# Mutations in a minibinder designed against a phage terminase small subunit

The target is a P27 family phage terminase small subunit from Actinomycetes.

Target sequence: MTDTAPTPAPAPATLGEHGAALWDRLLTHLTFDVHELVILATACAMADKIAALDAAVAEDGYMVTSARGARRVHPAIAESRQLALAQARIFVALRVPQGYSTSQTPSGPLRQAQRRGMRGVQQLPRSA

Starting binder sequence: SEESKEEKRRRKILIILIEIMVSELRKYRPDFTEEEARQMVEENLQKESLDTLEYYLDILEGQQ

The two are predicted to dock like this:
């Protein structure tokens, strides 16, 4: 017997490990309209592509050598960045709150908590 | 009377988007019939501006 909370839509079977994890994380906390789920699936699929490109860079290194001996920045670096930017634009269009869609540093409510913490950070260890 | 160029473009884009989105939606909501999925997608797309619809189409066609 499950809790009364709504059951999130299952991740599309076409998503890989990274895409499915992102989908599940977002739907744990957020609700989307039906047409937005289609766009969300595209953004989640980008996570799988980004991971694959990043893995190629990790294996090959940031610089690769062509058949002619020229050294070039690994082309997957630029492609991964372009996918990450496209994914971010999708999340902005879907109004996904910051912190749910990426691991980048949050800038929203944490800033307010940060201010409260700074005012109350009188943390001298006193035992006398 | 005569439909504006914007309204014609919107309708043209909607026809394409609905077909793509219904097909994709049913992959992860197999509990929806085609009729149910179409109705839901059509209703929800009415909320979006033409710019957003064009953006969605660009995203989804780029997958192909």
């Amino acid at each position: 017997m499950t809790d009364t909370a709504p059951t999130p839509a299952p991740a599309p079977a076409t998503l890989g490990e990274h895409g499915a994890a992102l989908w599940d994380r977002l739907l744990t906390h957020l609700t989307f309209d039906v047409h937005e789920l289609v766009i969300l699936a595209t953004a989640c699929a980008m996570a799988d592509k980004i991971a694959a490109l990043d893995a190629a860079v990790a294996e090959d290194g940031y610089m690769v050598t062509s058949a002619r001996g020229a050294r070039r920045v690994h082309p997957a670096i630029a492609e991964s960045r372009q996918l990450a930017l496209a994914q971010a634009r999708i999340f902005v269009a879907l109004r996904v709150p910051q912190g749910y869609s990426t691991s980048q540093t949050p800038s929203g409510p944490l800033r307010q908590a940060q201010r409260r913490g700074m005012r109350g950070v009188q943390q001298l260890p006193r035992s006398a | 009377s005569e439909e504006s160029k914007e309204e014609k473009r919107r309708r043209k884009i909607l026809i394409i988007l609905i077909e793509i989105m219904v097909s994709e939606l049913r992959k992860y909501r197999p509990d929806f019939t085609e009729e149910e999925a179409r109705q839901m997608v059509e209703e929800n797309l009415q909320k979006e501006s033409l710019d957003t619809l064009e953006y969605y189409l660009d995203i989804l066609e780029g997958q192909q």

All structures and effects on binding described here come from computation, not from experimental measurement.

## Methionine 21 to glutamine, tyrosine 56 to leucine, leucine 60 to alanine

This candidate, mutated in the binder's first and third helices, is expected to be a weaker binder than the starting design, which remains the baseline. Originally, Met21 touches target His35, Val38 and Ile39, Tyr56 meets His35 and Ile39, and Leu60 meets Val38 and Ile39. The candidate cannot be placed reliably. Smaller or more polar side chains probably cover this largely hydrophobic patch less well, though no single mutation can be blamed.

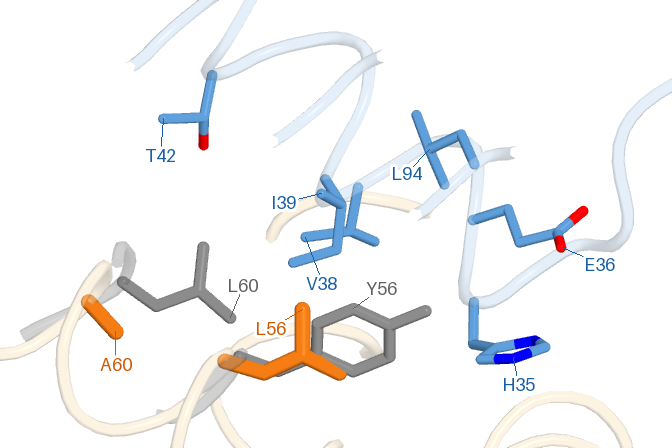
Tyrosine 56 to leucine and leucine 60 to alanine, overlaid on the baseline pose near target His35, Val38 and Ile39, with old side chains gray, new ones orange and target residues blue. Here and below, any dashes link polar atoms that lie close in one sampled model; the discussion ignores those that don't recur across predictions.

## Tyrosine 28 to leucine, lysine 47 to aspartate, leucine 60 to valine

These mutations together are predicted to weaken binding. In the baseline, binder Tyr28 lies against target Pro12, Trp23 and Leu37 and hydrogen-bonds to the backbone of Leu37 and Val38, while binder Lys47 forms a salt bridge with target Asp33. The candidate's binding mode is uncertain. Losing the tyrosine hydroxyl, placing an acid near Asp33 and shortening residue 60 could each contribute.

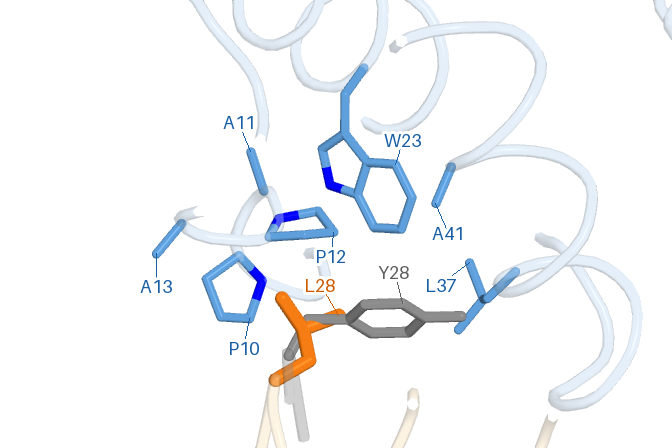
Tyrosine 28 to leucine, overlaid on the baseline pose near target Pro12, Trp23 and Leu37.

## Leucine 45 to glutamate

With glutamate at this position in the binder's second helix, the modelled interaction gets weaker. Leu45 rests against target His35, and no dependable pose emerges for its replacement. A carboxylate may be poorly suited to a contact otherwise made by a nonpolar side chain.

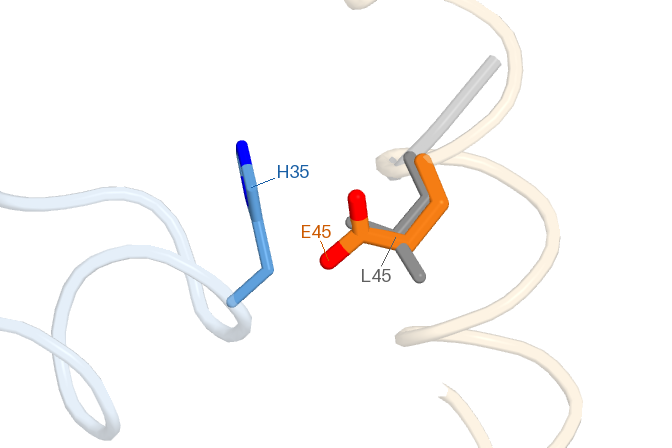
Leucine 45 to glutamate, overlaid on the baseline pose beside target His35.

## Asparagine 44 to serine

Serine at the preceding position in the same helix is predicted to strengthen binding greatly. Asn44 touches target Asp33 and His35 without hydrogen bonding. Ser44 sits against target Val34 and His35, hydrogen-bonds to the backbone of both, and bonds further to His35, including through its own backbone. The small hydroxyl side chain seems to allow a close polar fit, outweighing the loss of binder Tyr28's hydrogen bonds to the target backbone. This candidate becomes the baseline.

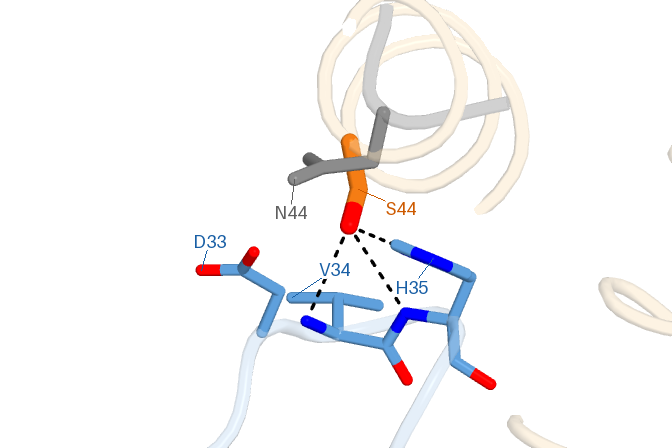
Asparagine 44 to serine, with target Asp33, Val34 and His35.

## Aspartate 31 to glutamine, aspartate 58 to glutamate, isoleucine 59 to valine

Combining a loop mutation with two in the third helix gives a candidate that ranks better, and all three are carried forward. Binder residues 31 and 58 have no persistent target contact before or after. Val59 keeps the contacts of Ile59 with target Thr42 and Ile90, and binder Tyr55 now also reaches Ile90. The smaller valine may let the helix settle closer, but its effect is not separated from the others.

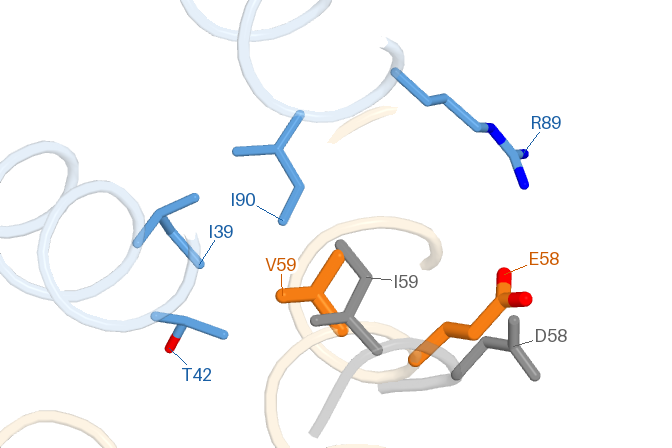
Isoleucine 59 to valine and aspartate 58 to glutamate, with target Ile39, Thr42, Arg89 and Ile90.

## Tyrosine 28 to asparagine, leucine 60 to phenylalanine, glutamine 63 to valine

This combination is predicted to destabilize the complex. Binder Asn28 still touches target Pro12, but Phe60 retains Ile39 while losing Val38, and residue 63, near the binder's end, moves from target Thr42 to Met46.

The pose shifts. Binder Leu25 exchanges target Val34 for Val38, Arg29 gains contacts with target Pro10 and Leu124, and Tyr55 loses its packing and backbone hydrogen bond with target Ile90. The new contacts apparently do not compensate, and the shift cannot be assigned to one mutation.

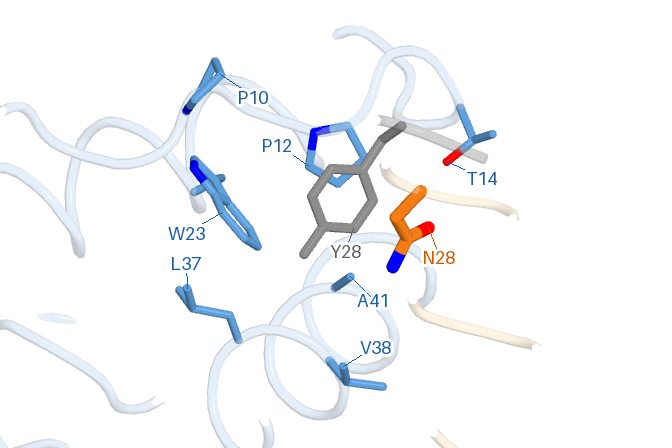
Tyrosine 28 to asparagine, with target residues including Pro12, Trp23 and Leu37.

## Glutamate 48 to aspartate

Shortening this binder loop residue by one methylene group yields what is expected to be a much weaker binder. Glu48 both hydrogen-bonds to target His35 and lies against it. Asp48 preserves the hydrogen bond and stays near the like-charged target Glu36, but loses the packing. The length of glutamate therefore appears to matter, beyond its charge.

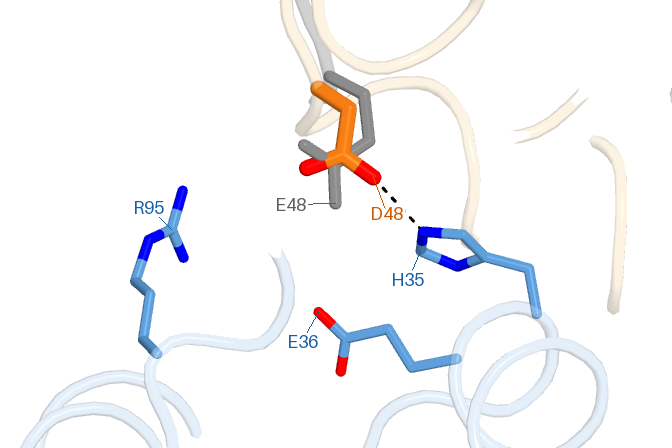
Glutamate 48 to aspartate, with target His35, Glu36 and Arg95.

## Leucine 45 to methionine

Methionine here leaves predicted binding essentially unchanged, and the baseline keeps leucine. Both side chains contact target His35. Together with the glutamate result, this suggests that the position needs nonpolar character more than an exact shape.

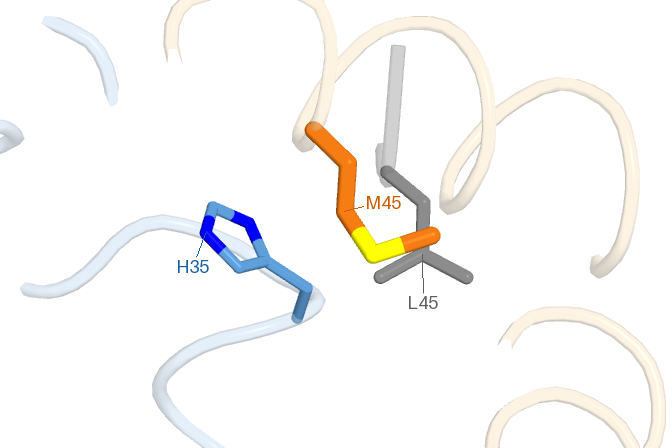
Leucine 45 to methionine, beside target His35.

## Glutamate 48 to methionine

When methionine replaces binder Glu48, the modelled interaction gets much weaker, and the candidate has no well-defined placement. Methionine has comparable reach and removes the like-charge pairing with target Glu36, but it cannot reproduce the carboxylate's hydrogen bond to target His35. Length alone seems insufficient.

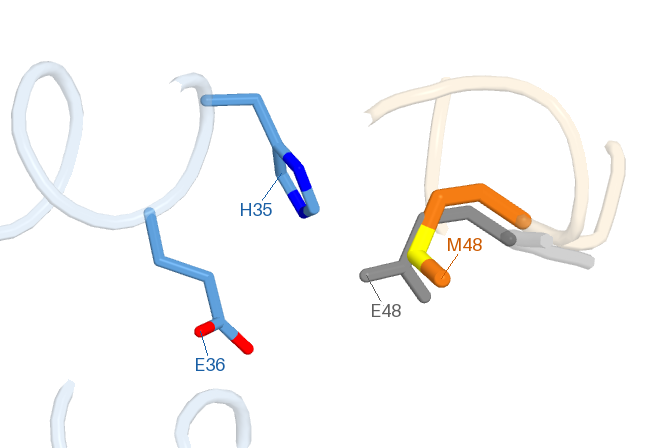
Glutamate 48 to methionine, with target His35 and Glu36.

## Arginine 29 to phenylalanine, methionine 40 to phenylalanine, glutamate 58 to aspartate

This candidate ranks about level with the baseline and is not retained. Binder Arg29, in a loop, only grazes target Ala9, whereas Phe29 lies against Ala9, Pro10 and Leu124. In the second helix, Phe40 keeps the contact with target Val34 and adds Pro125. Binder Leu25 gains target Val38, and residue 58 still has no lasting contact. The added contacts do not explain the flat result, though those with possibly mobile target loops may be worth little.

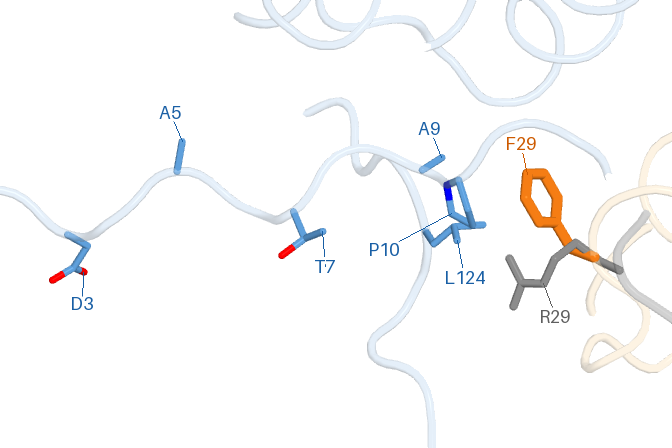
Arginine 29 to phenylalanine, with target residues including Ala9, Pro10 and Leu124.

## Glutamate 24 to lysine, tyrosine 28 to serine, phenylalanine 32 to tryptophan

A large weakening of binding is predicted for this set. In the baseline, first-helix residues Glu24 and Tyr28 touch target Val38 and Pro12 respectively, while the binder's loop residue Phe32 has no regular contact. No trustworthy pose is obtained for the candidate. Loss of the ring at 28 and charge reversal at 24 are plausible causes, but neither is isolated.

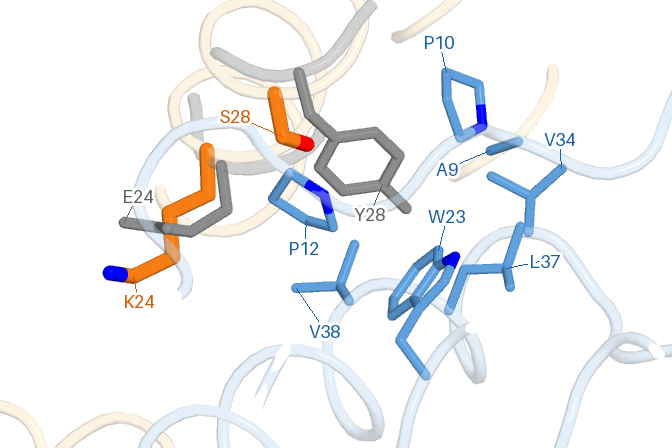
Tyrosine 28 to serine and glutamate 24 to lysine, overlaid on the baseline pose near target Pro12, Trp23, Leu37 and Val38.

## Lysine 47 to glutamine

Neutralizing this binder loop residue is predicted to destabilize the complex. The salt bridge to target Asp33 disappears, and Gln47 finds no stable partner, although binder Ser44 gains packing with target Val34. A positive charge appears useful here, consistent with the earlier candidate containing Asp47.

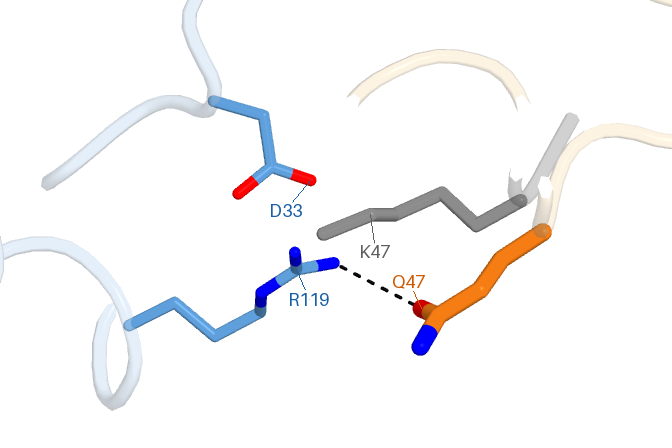
Lysine 47 to glutamine, with target Asp33 and Arg119.

## Tyrosine 28 to glutamate, glutamine 31 to asparagine, glutamate 36 to serine

With these mutations the binder ranks far worse, and its position on the target is unresolved. Of the original binder residues, only Tyr28 makes a consistent contact, with target Pro12. Exchanging its ring for a charge is a likely liability, although changes at loop position 31 and second-helix position 36 could act indirectly.

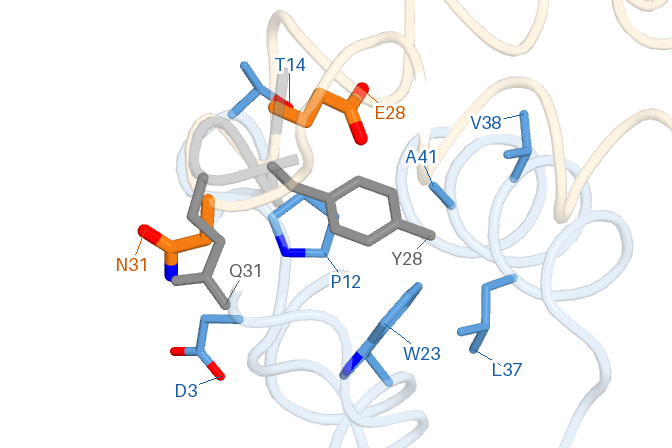
Tyrosine 28 to glutamate and glutamine 31 to asparagine, overlaid on the baseline pose near target Pro12, Trp23 and Leu37.

## Glutamate 24 to tryptophan

Tryptophan at this first-helix position is predicted to stabilize the complex. Glu24 touches only target Val38, whereas Trp24 spans Pro12, Leu37, Val38 and Ala41. Binder Tyr28 also gains a hydrogen bond to the backbone of target Pro10. The broad indole probably covers this nonpolar surface better than a charged chain can. The mutation joins the baseline.

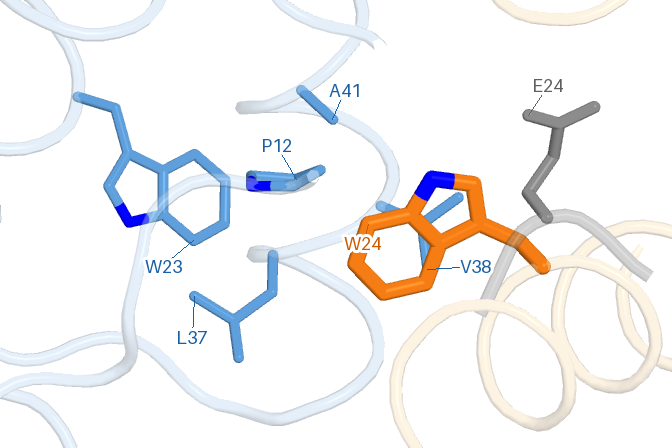
Glutamate 24 to tryptophan, with target Pro12, Trp23, Leu37, Val38 and Ala41.

## Phenylalanine 32 to lysine

The modelled interaction is about as strong with lysine in this binder loop, and the mutation is not kept. Phe32 makes only glancing contact with target Arg126, and Lys32 has no persistent partner, so the position seems peripheral.

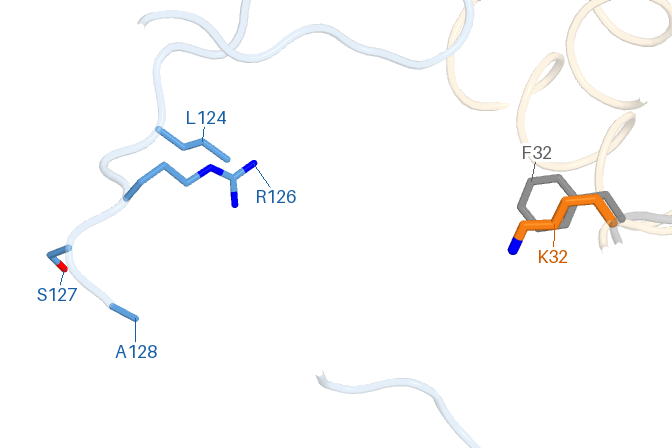
Phenylalanine 32 to lysine, with target Leu124, Arg126, Ser127 and Ala128.

## Glutamate 48 to threonine

The threonine candidate is expected to be a far weaker binder, and the baseline stands. Thr48 loses both the hydrogen bond and the packing with target His35, and the binder adopts a different pose. As with aspartate and methionine, the likely shortcoming is a failure to combine reach with hydrogen bonding.

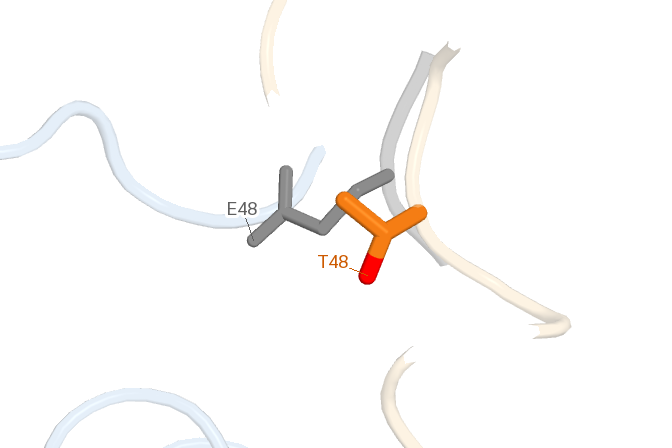
Glutamate 48 to threonine, with the earlier binder overlaid on the new pose and no target residue near enough to be drawn.

## The final design

The best design combines asparagine 44 to serine, aspartate 31 to glutamine, aspartate 58 to glutamate, isoleucine 59 to valine and glutamate 24 to tryptophan. It ranks far better than the starting design, and its interface is predicted with confidence.

Final binder sequence: SEESKEEKRRRKILIILIEIMVSWLRKYRPQFTEEEARQMVEESLQKESLDTLEYYLEVLEGQQ

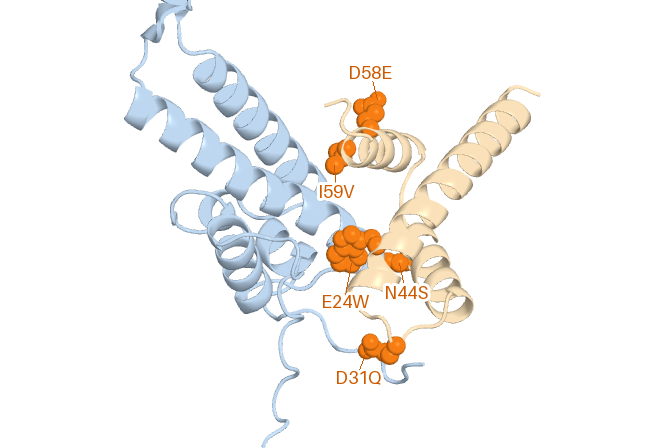
The final complex, with the target pale blue, the binder pale orange and side chains that differ from the start as orange spheres.

## What the target wants from a binder

The predictions favor a precise fit around target His35. The binder does best with a small hydrogen-bonding serine at 44, a nonpolar leucine or methionine at 45, and glutamate at 48, despite the nearby target Glu36. A positive residue at 47 is also favored, with lysine bridging to target Asp33 and Glu36 in the final model.

Beside this polar anchor, the predictions favor hydrophobic coverage. Binder Trp24 covers target Pro12, Leu37, Val38 and Ala41, with Tyr28 against Pro10 and Pro12. Binder Met21, Leu25, Tyr56 and Leu60 line the target helix from Val34 to Ile39, while Tyr55 and Val59 meet target Ile90. Of these positions, only 24 is tested alone.

The predictions argue against replacing binder Glu48, putting an acid at 45 or removing the charge at 47. Every candidate altering Tyr28 or Leu60 also ranks worse, although each carries other mutations. Extra aromatic contacts with the target's terminal loops bring no predicted gain in the combination tested.